How does a binder grip a helix whose exposed side chains are largely small or greasy? Such groups offer few hydrogen bonds, so recognition has to draw on shape, on accessible backbone and on whatever polar groups lie nearby. That was the problem posed by a helix and its neighbouring loops and strands on Partition protein C from Nitrosococcus, and our binder was a nanobody. Every structure and every verdict on binding here came from computation rather than experiment.

The target sequence was: MAESIDTPSLRVLAKVGAVEKVRIAGVPGGYAMVVCYGMSEKVLRVQRGPTRVFKSLDAAARFARGLGFSQCVLDLSDWPKSEPKNKFNEMR

The starting nanobody was: QVQLQESGGGLVQPGGSLRLSCAASGSVSSIDVWGWYRQPPGKQREWVATIESPRLIFYADSVKGRFAISRDNAKNTVYLQMNDLKPEDTAVYYCNAVEGSRKSWGQGTQVTVSS

Predicted complex (target, then binder):
């Protein structure tokens, strides 16, 4: 099981300067936020709930900026690849 | 301005215990969050523990179950109870305190765990 952290806890750790890295990773449905503190990674979750999934990179980045982070790593390794559709993707 | 002073460091054998204290003085109104950090010999400073409230206490994985952080608001003091100490816990230990947007650091106290 991946260890997790909720938003109130992350705010405290960000405030004290404990968070070393912030990574935004692709997941089904969007993007998850992973933070590193205490030499381990924690996945941001909703309070008493599942992994928090951001619908866009802008949403994830603004959330990280609101916590005071100025840099994040975007991890594309698990990002679903888009396949071109014959009639719709190429008309966009 | 806020001044932080650590105390309680020393030399201890593996398996032993120490209790660190860090007291804030000067222009202190209300400390929001306290943290403990350590700098092992030849390594970068690393986070150890944080306390905001009894429900918001966090530990680095390497110290979970062995260390306990607590605070005394009336004394503007944070504590770190360190049990089952190991040679890898050898470091200079620093406290920090956050009040609003201000962050203050102590000067550090040496902890040496000698086998």
């Amino acid at each position: 099981m991946a260890e997790s952290i909720d938003t109130p806890s992350l705010r405290v750790l960000a405030k004290v300067g404990a968070v070393e890295k912030v990574r935004i990773a692709g997941v089904p449905g969007g993007y998850a936020m992973v933070v590193c503190y205490g030499m381990s990674e924690k996945v941001l979750r909703v309070q008493r709930g599942p992994t928090r999934v951001f619908k866009s990179l802008d949403a994830a980045a603004r959330f990280a900026r609101g916590l005071g982070f100025s840099q994040c790593v975007l991890d594309l390794s698990d990002w679903p690849k888009s396949e071109p559709k014959n009639k719709f993707n190429e008309m966009r | 301005q806020v001044q932080l002073q650590e105390s309680g460091g020393g030399l201890v054998q593996p398996g032993g215990s120490l209790r660190l204290s860090c007291a804030a003085s000067g222009s202190v109104s209300s400390i929001d969050v306290w943290g403990w950090y350590r700098q092992p010999p030849g390594k970068q400073r690393e986070w150890v523990a944080t306390i905001e409230s009894p429900r918001l206490i966090f530990y680095a994985d390497s110290v979970k179950g062995r260390f306990a952080i607590s605070r005394d608001n009336a004394k503007n003091t944070v504590y770190l109870q360190m049990n089952d100490l190991k040679p890898e816990d050898t470091a200079v230990y620093y406290c920090n305190a956050v009040e609003g947007s201000r962050k203050s650091w102590g000067q550090g106290t040496q902890v040496t765990v000698s086998s």

Residues were numbered sequentially along each chain, without an antibody numbering scheme. In the starting model, the nanobody's Val33, Thr50, Glu52, Phe58 and Val98 covered the target helix at Ser9, Val12, Leu13, Lys15 and Val16. Its framework residue Trp47 lay against target Leu13, Ala18, Tyr37 and Gly38, while its own Tyr37 and Asn96 made hydrogen bonds to the backbone of target Val16. Each mutant was built on, and compared with, the best design so far, which we called the baseline.

## K103D in CDR3

K103D reversed the charge of the binder's Lys103, which only grazed target Lys15, Val16 and Gly17. In this mutant, predicted binding was far weaker than in the baseline, and the model found no reliable placement for the nanobody. A short carboxylate may have been unwelcome near the end of the target helix, where backbone carbonyl oxygens tend to be exposed.

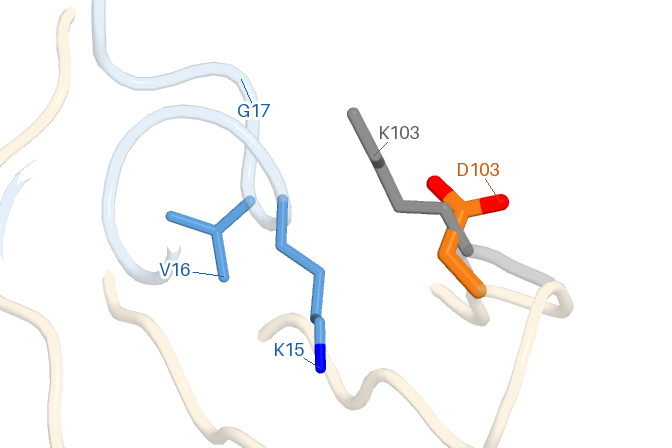
K103D is shown beside target Lys15, Val16 and Gly17, with the old side chain gray, the new one orange and target residues blue. The close-ups each come from a single predicted structure, whose polar contacts are dashed; a bond that most other predictions lack is treated as absent in the text.

## N96W in CDR3

N96W put tryptophan in place of the asparagine that hydrogen-bonded to the backbone of target Val16. Per the model, binding moved sharply downward from the baseline. No convincing complex emerged, probably because a broad, rigid indole could not fit where the small amide had reached the backbone.

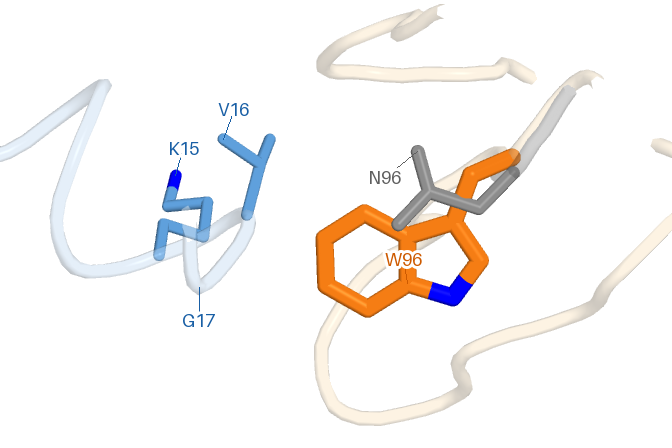
N96W is shown with target Lys15, Val16 and Gly17.

## V98P in CDR3

The binder's Val98 rested against target Lys15 and Val16, and V98P made it proline. On the prediction, this mutant may well have bound less tightly than the baseline. Proline kept only the Val16 contact. Binder Asp61 gained a backbone hydrogen bond with target Gly38, but binder Asn96 lost its bond to target Val16, and the nanobody's Val33 and Thr50 lost some packing. Proline's constrained backbone probably shifted how the nanobody sat.

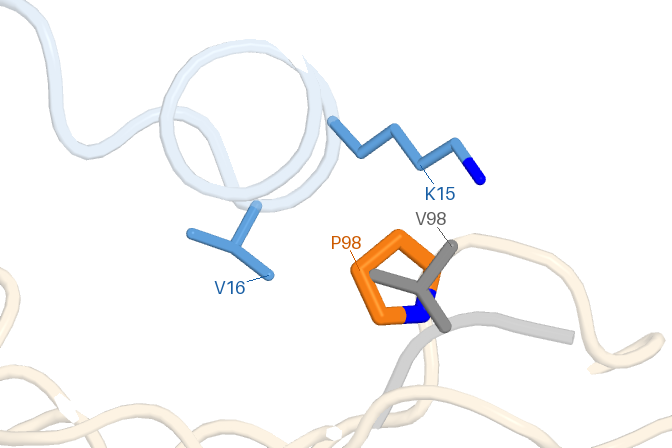
V98P appears beside target Lys15 and Val16.

## D32G in CDR1

D32G removed the side chain of the binder's Asp32, which brushed target Lys15. Our model estimated that this diminished binding. Glycine made no lasting contact with the target, and the cost may have been a lost attraction between carboxylate and lysine, or a looser loop.

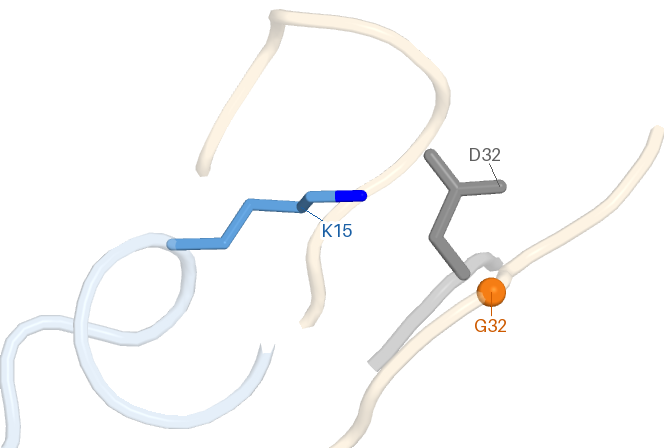
D32G is shown with target Lys15.

## D32N in CDR1

D32N kept the shape of that same aspartate near target Lys15 while removing its charge. Introduced into the baseline, it produced a loss in predicted binding. Asparagine also failed to stay in touch with the target. Since so close a mimic fell short, the negative charge itself probably mattered.

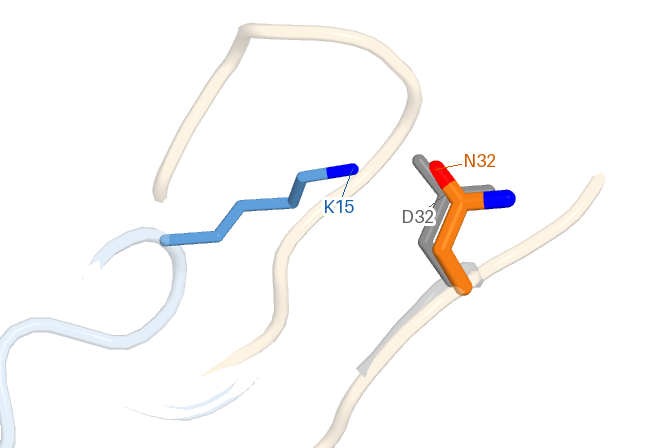
D32N is shown with target Lys15.

## G35R in CDR1

G35R placed a long, charged arginine at the binder's Gly35, which lay just within reach of target Val16. Carrying it, the nanobody was predicted to bind far worse than the baseline, and it had no dependable bound position. The absence of a side chain here probably left room for the target helix.

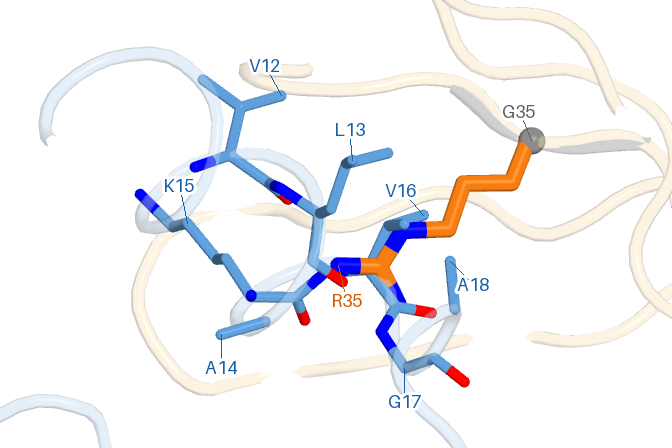
G35R, laid onto the earlier design's pose, is shown with target Val12 through Ala18.

## E52W in CDR2

The binder's Glu52 leaned on target Val12, and E52W exchanged it for a large aromatic residue. The computed association was much weaker than in the baseline, with no trustworthy arrangement of the two proteins. Although tryptophan and valine are both hydrophobic, the ring may simply have been too large for this spot.

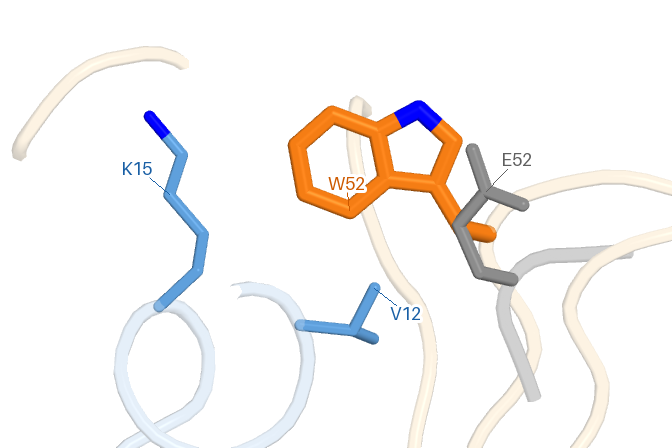
E52W appears with target Val12 and Lys15.

## V98L in CDR3

V98L added one carbon to the binder side chain lying against target Lys15 and Val16. Relative to the baseline, modelled binding fell steeply, and the complex could not be placed with confidence. Leucine branches farther from the backbone than valine, so this position seemed to need a compact shape as well as a greasy one.

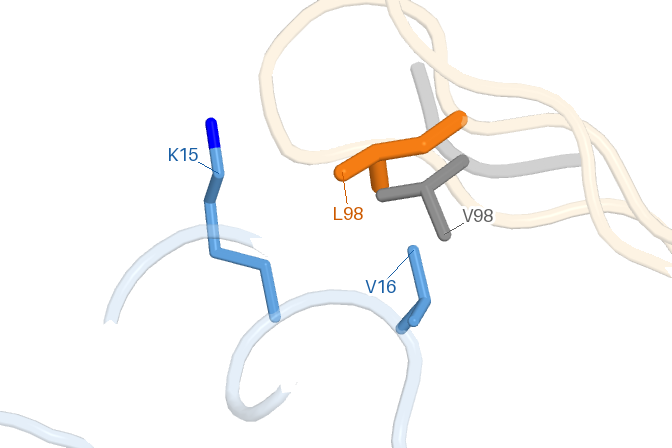
V98L is shown beside target Lys15 and Val16.

## K103L in CDR3

K103L replaced the lysine skimming target Lys15, Val16 and Gly17 with a neutral leucine. By the model's estimate, this mutant may well have bound as tightly as the baseline, and it was not kept. Leucine retained only a faint touch on target Val16. The positive charge thus looked dispensable, suggesting that the trouble with K103D lay in the aspartate.

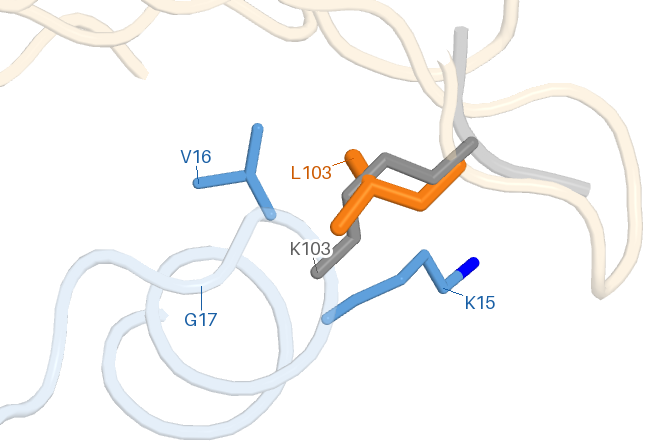
K103L appears with target Lys15, Val16 and Gly17.

## D32I in CDR1

D32I put a branched hydrocarbon where aspartate had lightly met target Lys15. Our model estimated that it greatly diminished binding, and offered no reliable complex. Isoleucine removed the charge, as glycine and asparagine had, and its bulk may also have disturbed the loop.

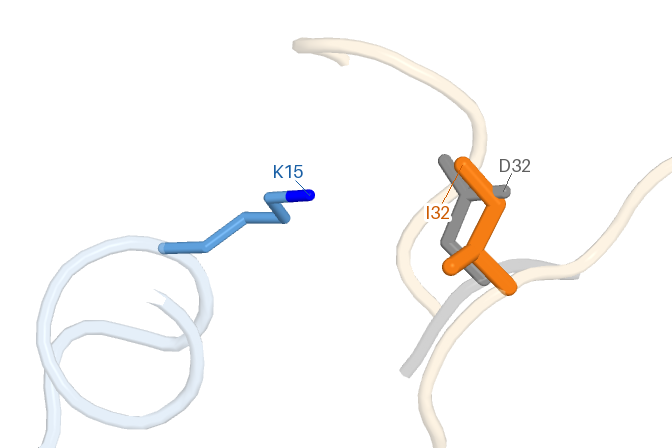
D32I is shown with target Lys15.

## T50Y in CDR2

The binder's Thr50 sat against target Leu13 and Val16, and T50Y enlarged it to tyrosine. In the baseline, this produced a large loss in computed binding. The model settled on no clear binding arrangement, most likely because the ring crowded the helix.

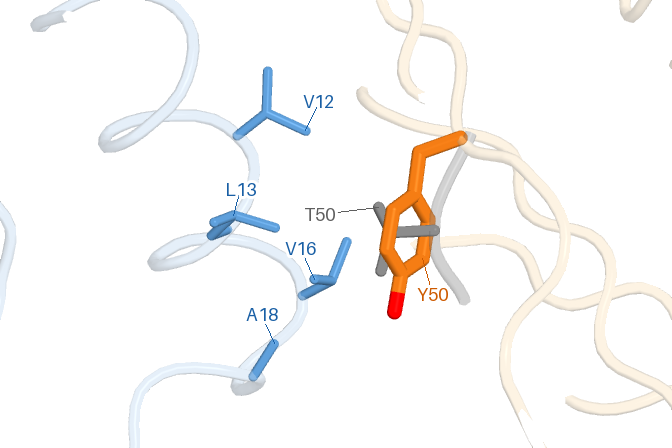
T50Y is shown with target Val12, Leu13, Val16 and Ala18.

## F58P in CDR2

F58P substituted proline for the phenylalanine that spanned target Ser9, Val12 and Leu13. With it, the nanobody was expected to bind worse than the baseline. Proline reached only Leu13, which binder Thr50 no longer pressed against. Contacts appeared elsewhere, including binder Leu56 on target Pro8 and a salt bridge from binder Glu52 to target Lys15. These apparently could not offset the reduced coverage, or the strain that proline can put on a strand.

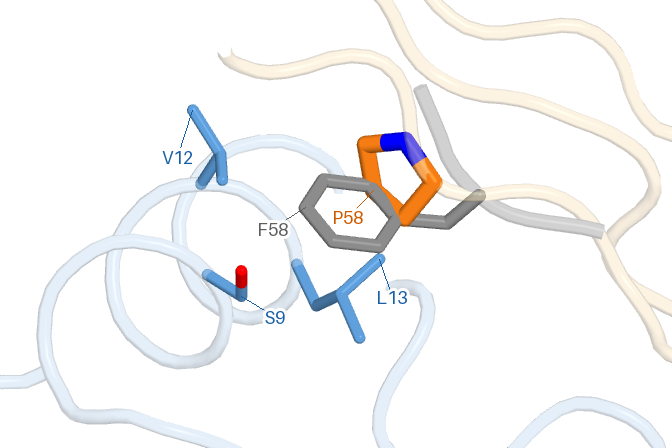
F58P appears beside target Ser9, Val12 and Leu13.

## F58I in CDR2

F58I exchanged the same ring, over target Ser9, Val12 and Leu13, for isoleucine. In this mutant, predicted binding was stronger than in the baseline, so it became the new baseline. Ile58 lay against target Ser9 and Leu13, and binder Leu56 settled onto target Pro8 and Val12, although binder Thr50 again lost its contact with target Leu13. A smaller hydrophobe may have let its neighbour approach the helix without proline's backbone penalty.

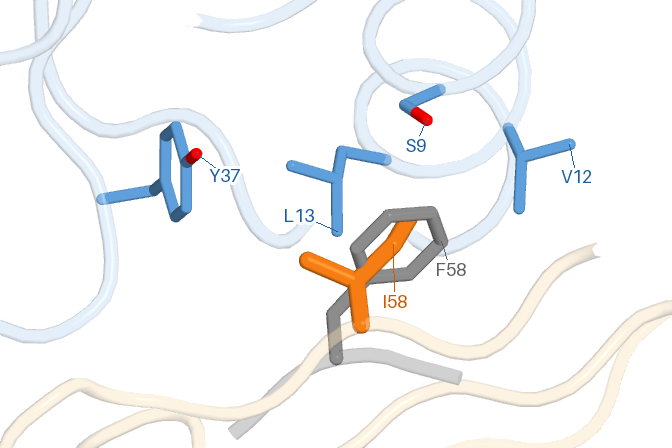
F58I is shown with target Ser9, Val12, Leu13 and Tyr37.

## I31V in CDR1

I31V trimmed one carbon from the binder's Ile31, which had no persistent contact with the target. Per the model, binding moved neither up nor down to any clear degree, and the F58I baseline stood. Valine made no regular contact either, which probably explained the indifference.

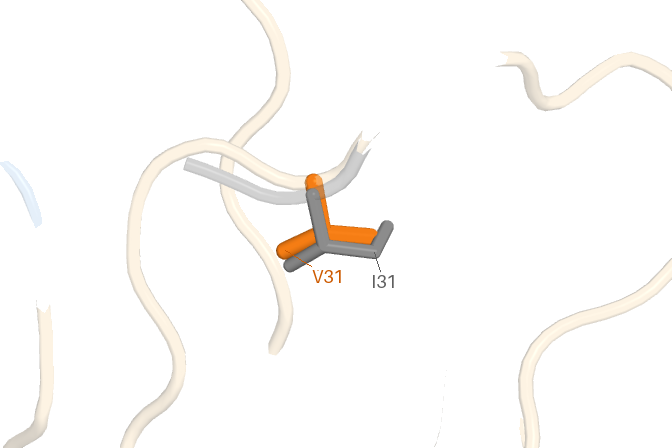
I31V is shown with no target residue near enough to draw.

## N96K in CDR3

N96K put lysine in place of the asparagine bonded to the backbone of target Val16. Judging by the prediction, this mutant may well have bound more tightly than the baseline, and it was carried forward alongside F58I. Lys96 kept the hydrogen bond and also lay against Val16, while the binder's Tyr37 gained a bond to the backbone of target Gly17. Unlike tryptophan, a slender, flexible lysine could plausibly thread into this space and present its positive tip to the carbonyls at the helix end.

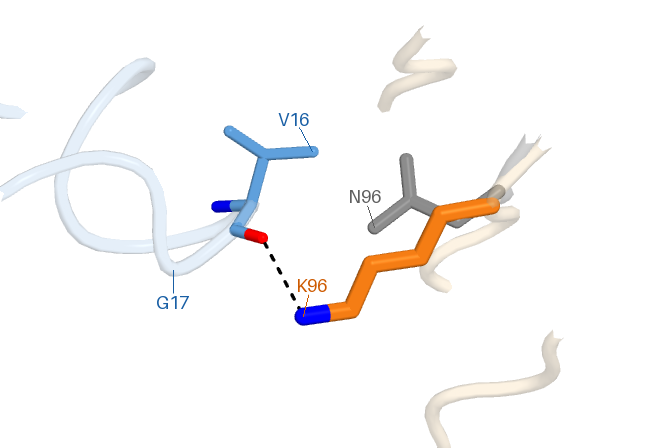
N96K appears with target Val16 and Gly17.

## T50S in CDR2

T50S removed a methyl group from the binder's Thr50, which by then rested on target Val16. Our model estimated that binding was essentially unchanged, and threonine stayed. Serine only skimmed target Val12, Leu13 and Val16. Binder Tyr37 lost its bond to target Gly17, and binder Leu56 its contact with target Ser9, so the contacts alone did not explain the tie. The position seemed to tolerate shrinking much better than growth.

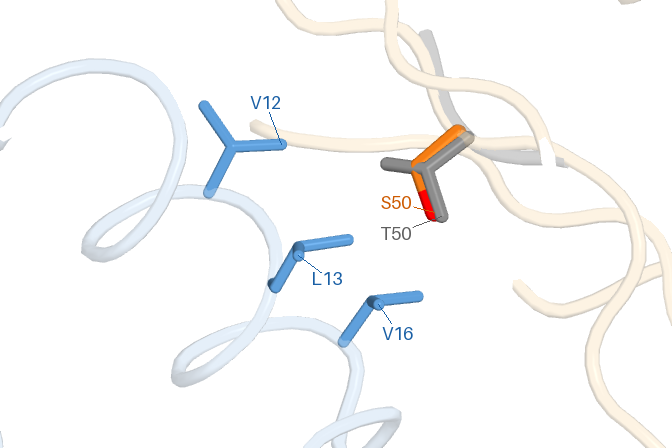
T50S is shown with target Val12, Leu13 and Val16.

## V98W in CDR3

V98W installed tryptophan at the binder's Val98, which in this baseline lay against target Val16. The mutation produced a large loss in predicted binding. Tryptophan touched target Lys15 and Val16, and that lysine gained a salt bridge with binder Asp32 and a hydrogen bond to the backbone of binder Gly100. However, binder Val33 came off target Val12 and Val16, and binder Tyr37 lost its bond to target Gly17. The ring probably wedged the centre of the interface apart.

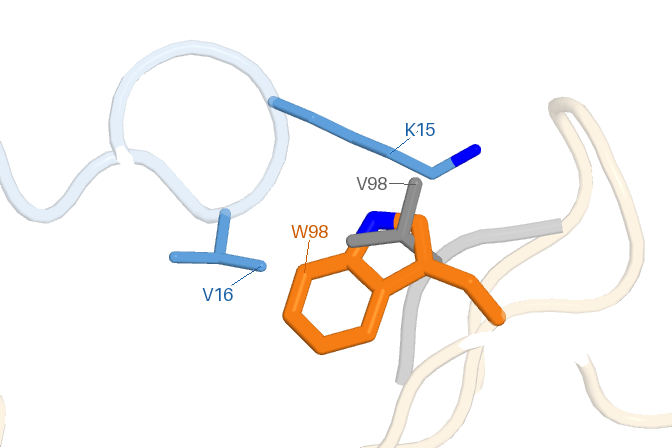
V98W appears beside target Lys15 and Val16.

## K103T in CDR3

K103T gave the binder a small polar threonine where Lys103 had made a glancing contact with target Lys15. Carrying it, the nanobody was modelled as binding much like the baseline, which was retained. Threonine had no sustained target contact, consistent with a peripheral position that accepted neutral replacements.

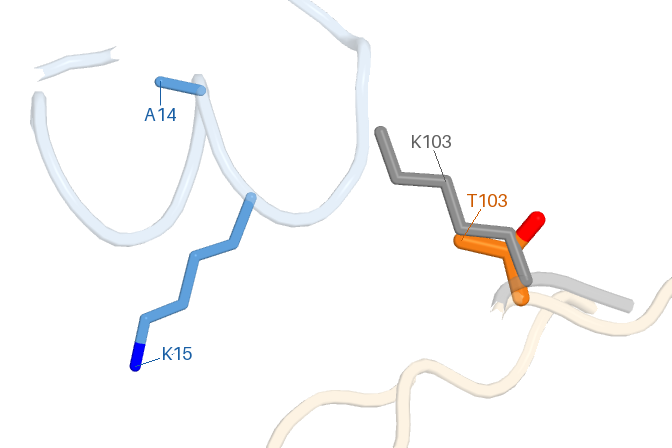
K103T is shown with target Ala14 and Lys15.

## E52S in CDR2

E52S shortened and neutralised the glutamate resting on target Val12. In this mutant, the computed association was about as strong as in the baseline, and the mutation was not adopted. Serine still met Val12, so the charge seemed unnecessary, and tryptophan's earlier failure looked like a matter of size.

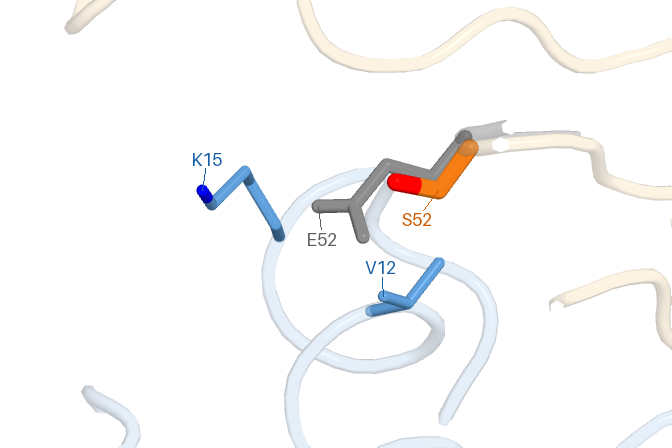
E52S appears with target Val12 and Lys15.

## The resulting design

The best design carried F58I/N96K, and its predicted binding was far better than that of the starting nanobody.

Its sequence was: QVQLQESGGGLVQPGGSLRLSCAASGSVSSIDVWGWYRQPPGKQREWVATIESPRLIIYADSVKGRFAISRDNAKNTVYLQMNDLKPEDTAVYYCKAVEGSRKSWGQGTQVTVSS

The model was confident in this interface. Away from the helix, binder Asp61 made a hydrogen bond to target Ser40 and a salt bridge with target Lys42, although binder Lys64 put a like charge near that same lysine.

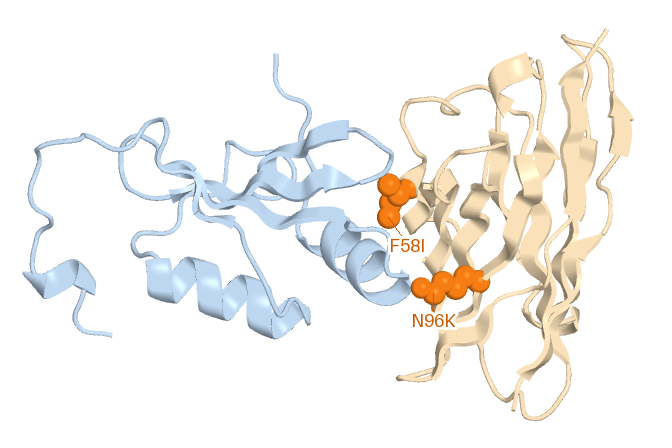
The whole final complex is shown with the target pale blue, the binder pale orange and the side chains changed by F58I/N96K as orange spheres.

## What this target wanted

The predictions favored a close fit of modest side chains around target Val12, Leu13 and Val16. On the binder, that meant valine at 98, glycine at 35, threonine or serine at 50, and isoleucine at 58 working with Leu56. The binder's Val33 and Trp47 supplied further packing, though neither was varied.

They also favored hydrogen bonds from binder Lys96 and Tyr37 to the target backbone at the helix end, and an aspartate at binder position 32 near target Lys15. Binder positions 31, 52 and 103 allowed some latitude.

The changes to avoid, by these predictions, were added bulk at binder positions 35, 50 and 98, tryptophan at 52 or 96, proline at 58 or 98, aspartate at 103 and loss of the acid at 32. Every newly introduced aromatic ring sharply lowered modelled binding, so the site appeared to reward side chains that left the helix room to sit close.